User: How does a nanobody grip a site where acidic side chains lie beside exposed hydrophobic ones, spread over loops, strands and a helix? The target is an anti-sigma factor antagonist, possibly just one domain of it.

Target: MTEMKDFPEVNGWTVVPLSGDLDDFAATEVRRLLHFLVDGGAVRLVVDLAAVGFIDSTGLNVLLGAARRARDGNGALRLAGAGPRVRDLIDLTGVAALLPLYPDTAAACV

Starting nanobody: QVQLVESGGGLVQAEGSLRLSCLVSGDYLSRAKAGWYRQAPGKQREFVARIDKYGDTEYADSVRGRFTISKDNSKKTLYLQMGSLQPEDTAVYYCRLDFVLAYWGQGTQVTVSS

Predicted complex (target, then binder):
């Protein structure tokens, strides 16, 4: 079970500061957290990637799945604070329209 | 639920050594980045050392060569071996785990006297 944490809400966006690598080791728990939030009504999510140094294809698929679930709930999932490696991955895979990138959480919550 | 419990702090003379431990609940240590930060009175918390799940380490310049981070996954314990301690190393030392979210211990006081 995902540990419940109070996530800040800014202008109607729930900000989720992820940390560590978003890979096979973390994927199930990240999926569980994000789905829990969306299913609980927090359908406008900003995933803050400032403390995430690496995302593999499994982690990217988790973000894409959560974004789709948020859209199905009439919300959205935005990414904030991604470093160059994560930006390159999104560019390479062609999914930028599905995972909009913002420079930081302040920009993502406007 | 991730729990981090630091131990091993105390009072030590300058040039002395001290070993900090951080007990990590569950099987999270083997899957995460883990590290040590410190906060002296009136200062911001600063990075000290980090070890990733593959065993690769990183150190702040101020401690490189004097401090060694290590872990033992079977004992679920993260370590910081601190050598050549100086009064400037006096701080509360915090264990940190980065797995999905960031987790912090409650801290252990290290006081280095001259």
């Amino acid at each position: 079970m995902t540990e419940m944490k109070d996530f800040p809400e800014v202008n109607g966006w729930t900000v989720v500061p992820l940390s560590g690598d978003l890979d096979d080791f973390a994927a199930t728990e990240v999926r569980r957290l994000l789905h829990f939030l969306v299913d609980g009504g927090a359908v406008r999510l900003v995933v803050d990637l400032a403390a995430v140094g690496f995302i593999d294809s499994t982690g990217l698929n988790v973000l894409l799945g959560a974004a789709r679930r948020a859209r199905d709930g009439n919300g959205a999932l935005r990414l904030a604070g991604a470093g160059p490696r994560v930006r390159d991955l999104i560019d390479l895979t062609g999914v930028a329209a599905l995972l909009p990138l913002y420079p930081d959480t302040a920009a993502a919550c406007v | 639920q991730v729990q981090l419990v630091e131990s091993g702090g105390g009072l030590v003379q300058a040039e002395g050594s001290l070993r900090l431990s951080c007990l990590v609940s569950g099987d999270y240590l083997s899957r995460a980045k883990a590290g040590w930060y410190r906060q002296a009175p009136g200062k911001q918390r600063e990075f000290v050392a980090r070890i990733d799940k593959y065993g690769d380490t990183e150190y702040a310049d101020s401690v490189r060569g004097r401090f060694t981070i290590s872990k033992d996954n079977s004992k679920k314990t993260l370590y910081l071996q601190m050598g050549s301690l100086q009064p400037e190393d006096t701080a509360v030392y915090y264990c940190r785990l980065d797995f999905v979210l960031a987790y912090w211990g409650q801290g252990t006081q290290v006081t280095v006297s001259s």

Advisor: It needs partners for the polar groups and a close fit against the nonpolar ones. Here, the binder's CDR1 and CDR2 loops face target D21, D23 and F25. Its CDR3 runs along target S19 and reaches F7, A26 and V30. Numbering is sequential along each chain, not by an antibody scheme. Every structure and outcome here is computed rather than measured.

User: The first trial changes binder A to T at position 32 and K to H at position 33, both in CDR1. What happens?

Advisor: A32 has no steady target contact, while K33 forms a salt bridge with target D21. The modelled interaction gets stronger, and both mutations are kept. H33 lies against D21 and hydrogen-bonds to it. Binder T32 and Y28 now touch target F25, though binder K53 leaves it. Better coverage of that ring may help, but neither mutation is tested alone.

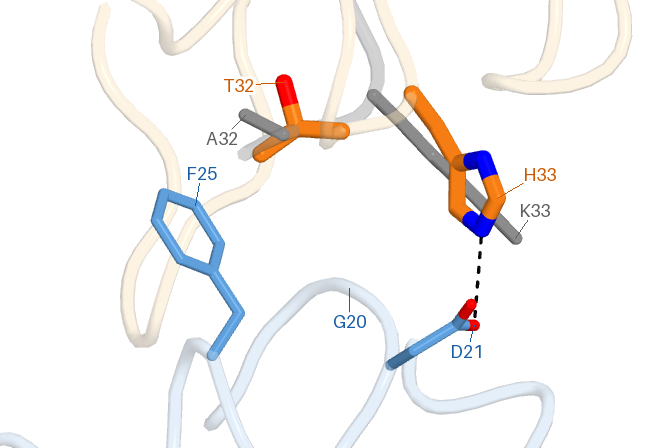
A to T at position 32 and K to H at position 33 near target D21 and F25, with old side chains gray, new ones orange and target residues blue. The close-ups each come from a single predicted structure, whose polar contacts are dashed; the text counts only contacts that most of the models share.

User: From the best design so far, what about K to R at position 53 with V to I at position 100?

Advisor: K53, in CDR2, forms salt bridges with target D21 and D23. V100, in CDR3, makes a backbone-to-backbone hydrogen bond with target S19 and rests on A26, E29 and V30. Predicted affinity decreases sharply, and the binder cannot be placed reliably. Both mutations preserve chemistry but add bulk, so space may be tight at either position.

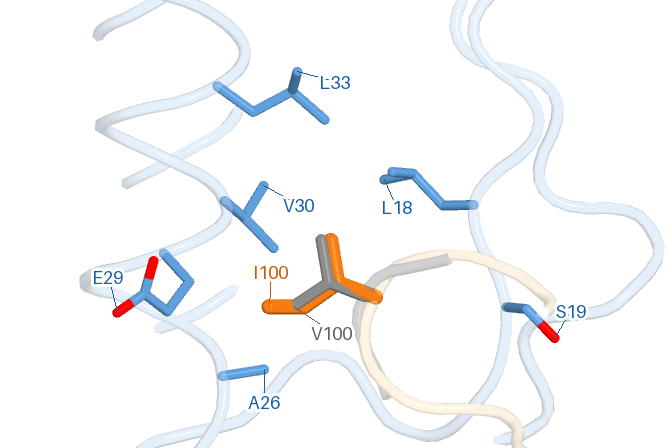
V to I at position 100, near target S19, A26, E29 and V30.

User: And D to N at position 98 with L to W at position 101?

Advisor: In CDR3, D98 touches and hydrogen-bonds to target S19, and L101 contacts target F7. This variant is a far poorer predicted binder, with an uncertain position on the target. Losing the carboxylate or introducing a large indole could be responsible.

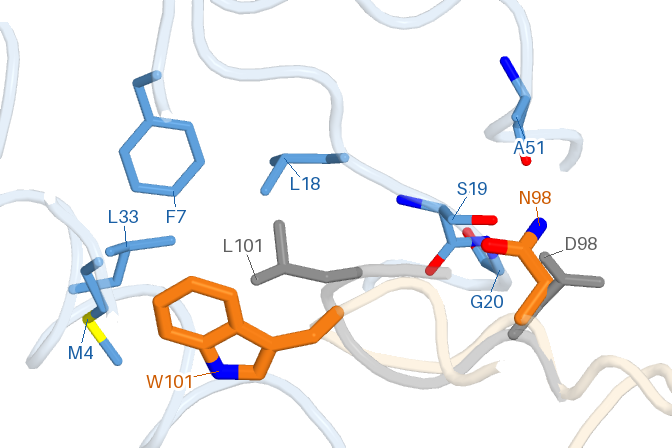
D to N at position 98 and L to W at position 101, overlaid on the earlier pose near target F7, S19 and L33.

User: Suppose H goes back to K at position 33, with K to N at position 53?

Advisor: H33 hydrogen-bonds to target D21, and K53 pairs with D21 and D23. The variant is predicted to bind more weakly. Both new residues only graze D21. Asparagine is short and neutral, so the lost salt bridges are a plausible cause, and lysine at 33 does not replace them.

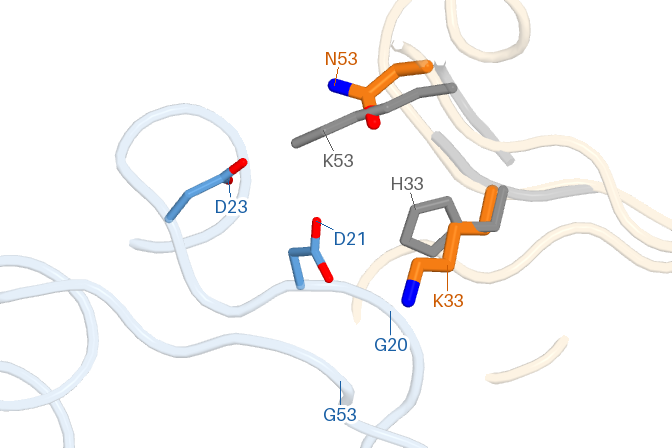
H to K at position 33 and K to N at position 53, near target D21 and D23.

User: What about V to T at position 100 and A to V at position 102?

Advisor: V100 sits against the target helix at A26, E29 and V30, while A102 just brushes target S19. The pair is predicted to be strongly deleterious, and no dependable pose emerges. Threonine may put a hydroxyl where a methyl fits better, or the valine may crowd CDR3.

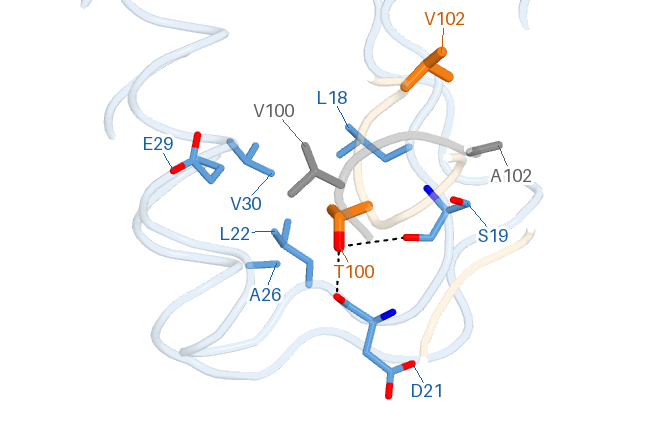
V to T at position 100 and A to V at position 102, near target S19, A26 and V30.

User: How does Y to E at position 28 fare with D to S at position 98?

Advisor: Y28 leans on target F25, and D98 bonds to target S19. The modelled interaction gets much weaker, leaving the arrangement unclear. Glutamate is probably a poor neighbor for a phenyl ring on an acidic surface, and serine may not replicate the aspartate's bond.

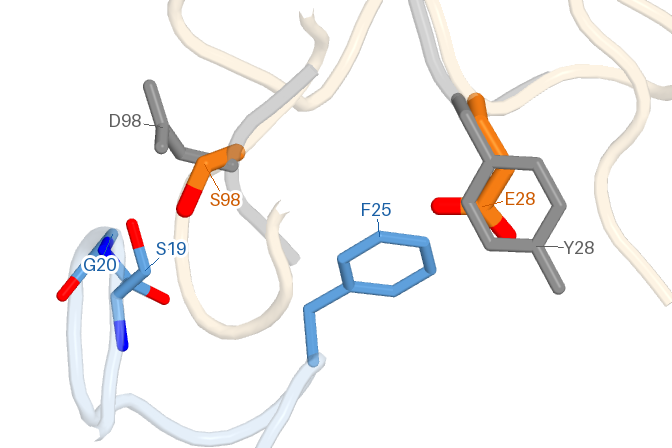
Y to E at position 28 and D to S at position 98, overlaid on the earlier pose near target S19 and F25.

User: Next is K to Q at position 53 with F to R at position 99.

Advisor: K53 pairs with target D21 and D23, and F99, in CDR3, covers target F25, A26 and E29. Predicted affinity decreases steeply, with no trustworthy placement. Removing a charge beside the aspartates and adding one against F25 could each be costly.

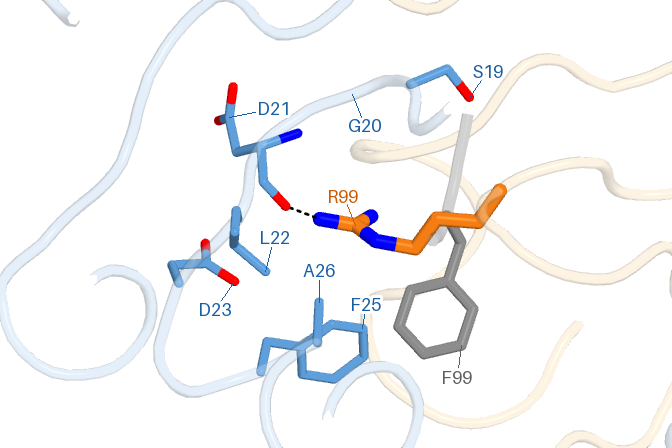
F to R at position 99, near target D23, F25 and A26.

User: What if F to R at position 99 comes with R to I at position 31?

Advisor: F99 and R31, in CDR1, both touch target F25. The variant is predicted to bind far more weakly, again without a settled pose. Since K53 is intact here, suspicion falls on the arginine at 99, though the isoleucine may contribute.

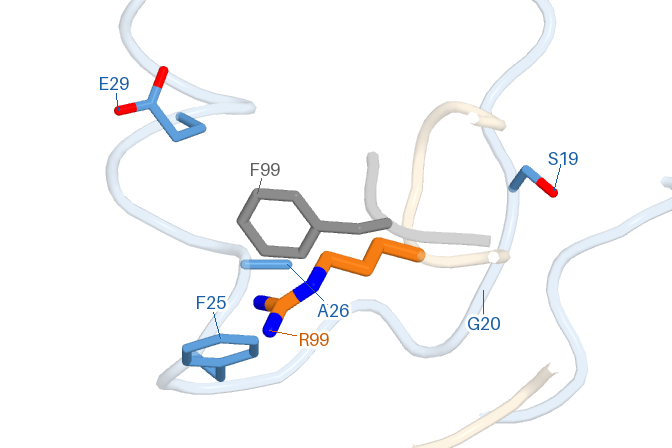
F to R at position 99, overlaid on the earlier pose near target F25, A26 and E29.

User: What does R to Y at position 96 do alone?

Advisor: R96, at the start of CDR3, hydrogen-bonds to target S19. The mutation is predicted to be highly deleterious. Y96 makes no lasting target contact, which suggests that arginine's long reach and hydrogen-bond donors matter here.

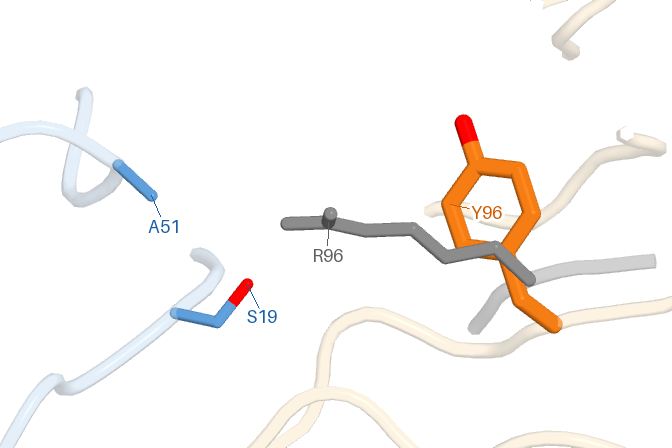
R to Y at position 96, near target S19 and A51.

User: And F to Y at position 99 with L to P at position 101?

Advisor: F99 lies over target F25, A26 and E29, and L101 meets target F7. The result is a much poorer predicted binder whose pose is in doubt. Proline is the likelier cause, since it removes a backbone NH and constrains the chain right beside V100's bond to target S19.

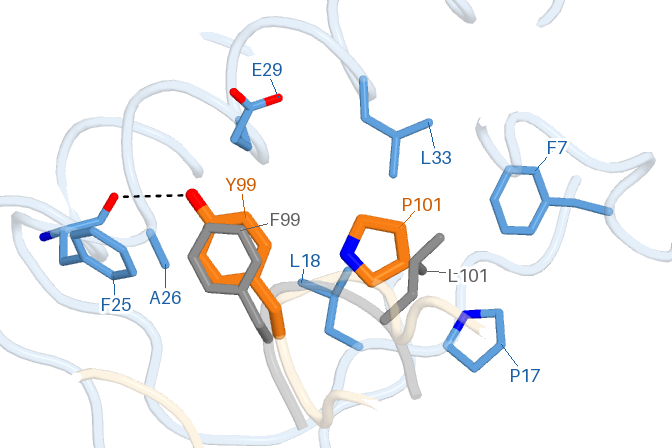
F to Y at position 99 and L to P at position 101, near target F7, F25 and A26.

User: How about V to W at position 100 by itself?

Advisor: V100 fits against target A26, E29 and V30 while its backbone bonds to S19. Predicted affinity decreases greatly, and the model finds no convincing arrangement. Tryptophan probably cannot fit with the backbone held so close to the target.

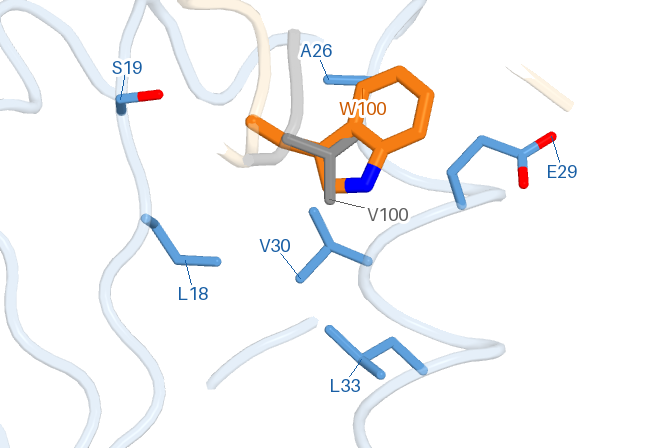
V to W at position 100, near target S19, E29, V30 and L33.

User: What follows from R to M at position 31 and R to L at position 96?

Advisor: R31 contacts target F25, and R96 bonds to target S19. The modelled interaction gets weaker. M31 still touches F25, but binder Y28 and T32 come away from it, and L96 has no steady target partner. Leucine's side chain cannot hydrogen-bond, which may explain part of the decline.

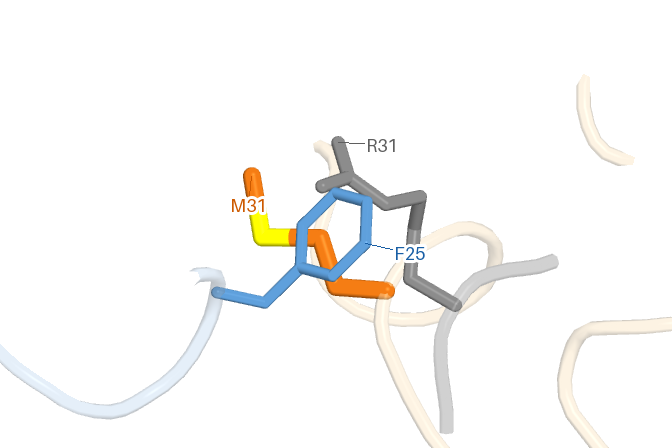
R to M at position 31, beside target F25.

User: And R to Y at position 31 with R to S at position 96?

Advisor: These replace the same contacts with target F25 and S19, and the variant is predicted to bind much more weakly. Y31 keeps F25, binder Y28 and T32 lose it, and S96 is out of steady contact. Arginine at 96 again looks important, but the contacts do not explain why this drop is larger.

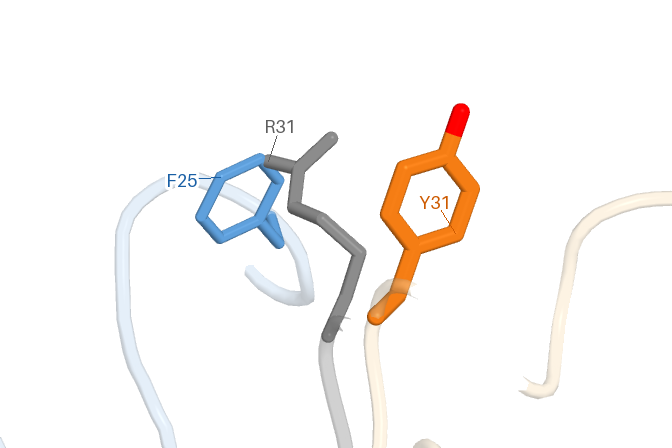
R to Y at position 31, beside target F25.

User: What about L to P at position 101 and A to P at position 102?

Advisor: L101 touches target F7, and A102 skims target S19. Predicted affinity decreases markedly, and the binding geometry is unresolved. Consecutive prolines may prevent CDR3 from lying along the target.

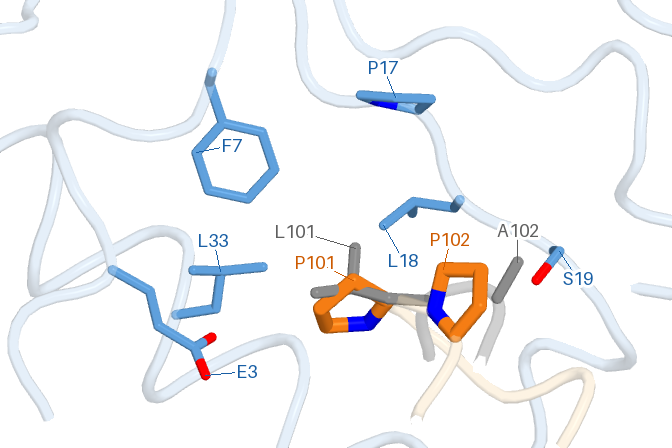
L to P at position 101 and A to P at position 102, near target F7, P17 and S19.

User: How does T to V at position 32 fare with F to Y at position 99?

Advisor: Both old residues touch target F25, and F99 also reaches A26 and E29. The variant is predicted to bind more tightly and becomes the best design so far. V32 and Y99 keep the same partners. Valine may suit the ring better, or tyrosine's hydroxyl may suit the polar surroundings, but the contacts cannot say. Tyrosine's fit here further implicates proline in their earlier pairing.

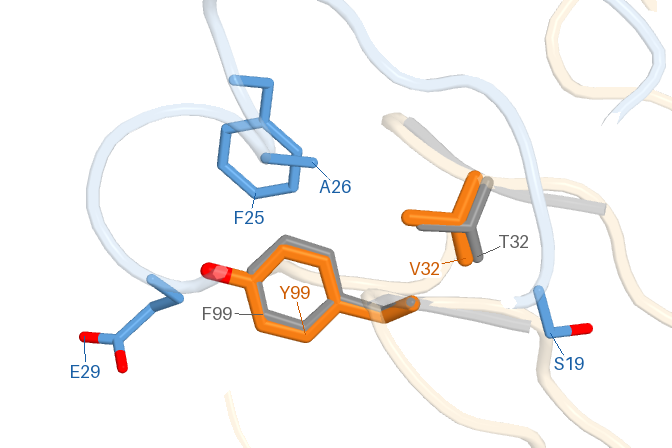
T to V at position 32 and F to Y at position 99, near target F25, A26 and E29.

User: From that design, what about Y to Q at position 103?

Advisor: Y103, at the end of CDR3, has no steady target contact. The mutation is predicted to be beneficial and is carried forward. Q103 also stays off the target, but binder L101 gains contacts with target P17 and L33. The effect seems indirect, perhaps letting the loop settle closer.

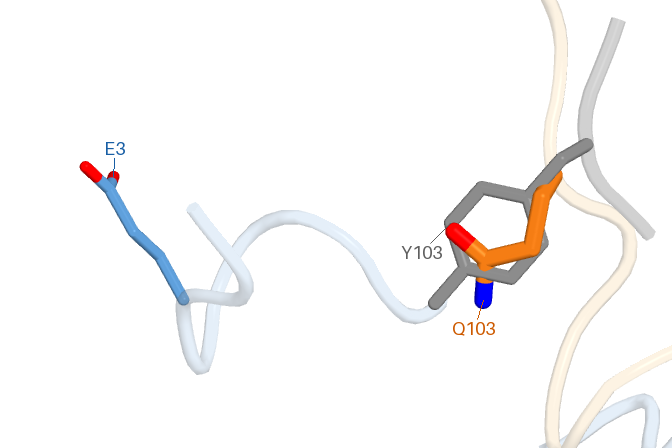
Y to Q at position 103, with target E3.

User: And D to S at position 98 with Y to M at position 99?

Advisor: D98 bonds to target S19, and Y99 spans target F25, A26 and E29. The modelled interaction gets far weaker, and the pose is unreliable. Methionine lacks a flat ring, and serine at 98 again accompanies a large loss, so either could be responsible.

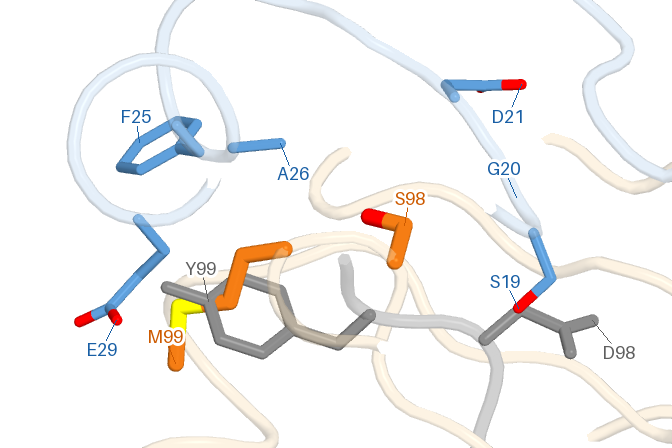
D to S at position 98 and Y to M at position 99, near target S19, F25 and A26.

User: What about H to T at position 33 with L to Q at position 101?

Advisor: H33 bonds to target D21, and L101 nestles among target F7, P17, L18 and L33. This is a poorer predicted binder. T33 has no steady target contact, and binder K53 loses its salt bridge to D21. Q101 keeps F7 and hydrogen-bonds to the P17 backbone, which apparently does not offset the lost D21 and nonpolar contacts.

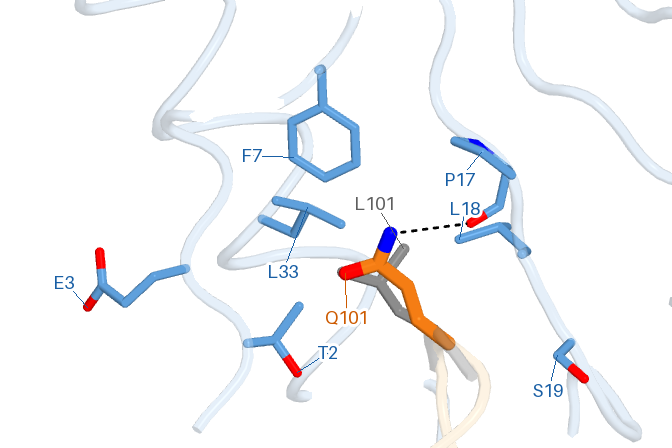
L to Q at position 101, near target F7, P17, L18 and L33.

User: Which design is best overall, and what does this target want?

Advisor: The best carries V32, H33, Y99 and Q103. It is predicted to bind far more tightly than the start, with a confidently modelled interface.

Final nanobody: QVQLVESGGGLVQAEGSLRLSCLVSGDYLSRVHAGWYRQAPGKQREFVARIDKYGDTEYADSVRGRFTISKDNSKKTLYLQMGSLQPEDTAVYYCRLDYVLAQWGQGTQVTVSS

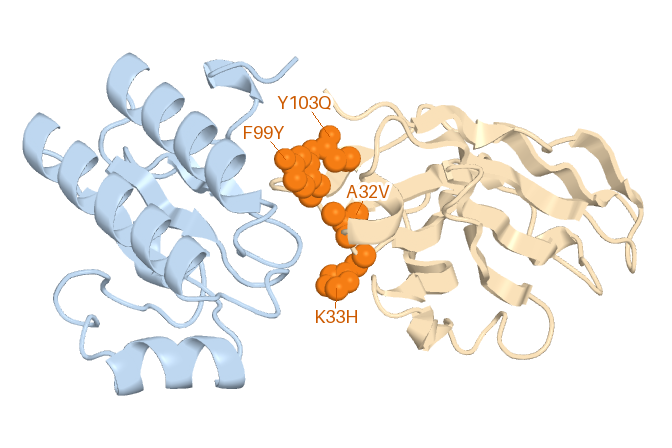
The whole final complex, with the target pale blue, the binder pale orange and side chains that differ from the start as orange spheres.

The predictions favor binder H33 and a positive K53 at the target's D21 and D23. They favor surrounding target F25 with binder Y28, R31, a small branched residue at 32 and an aromatic ring at 99. Target S19 takes hydrogen bonds from binder R96, D98 and the backbone of V100. A compact valine at 100 suits the target helix, and leucine at 101 suits the hydrophobic patch of target F7, P17, L18 and L33, apparently helped by glutamine at binder position 103.

The clearest things to avoid are tyrosine at 96 and tryptophan at 100, each tested alone. Paired mutations also argue, less firmly, against any replacement of K53, R96 or D98, against arginine at 99, and against proline at 101.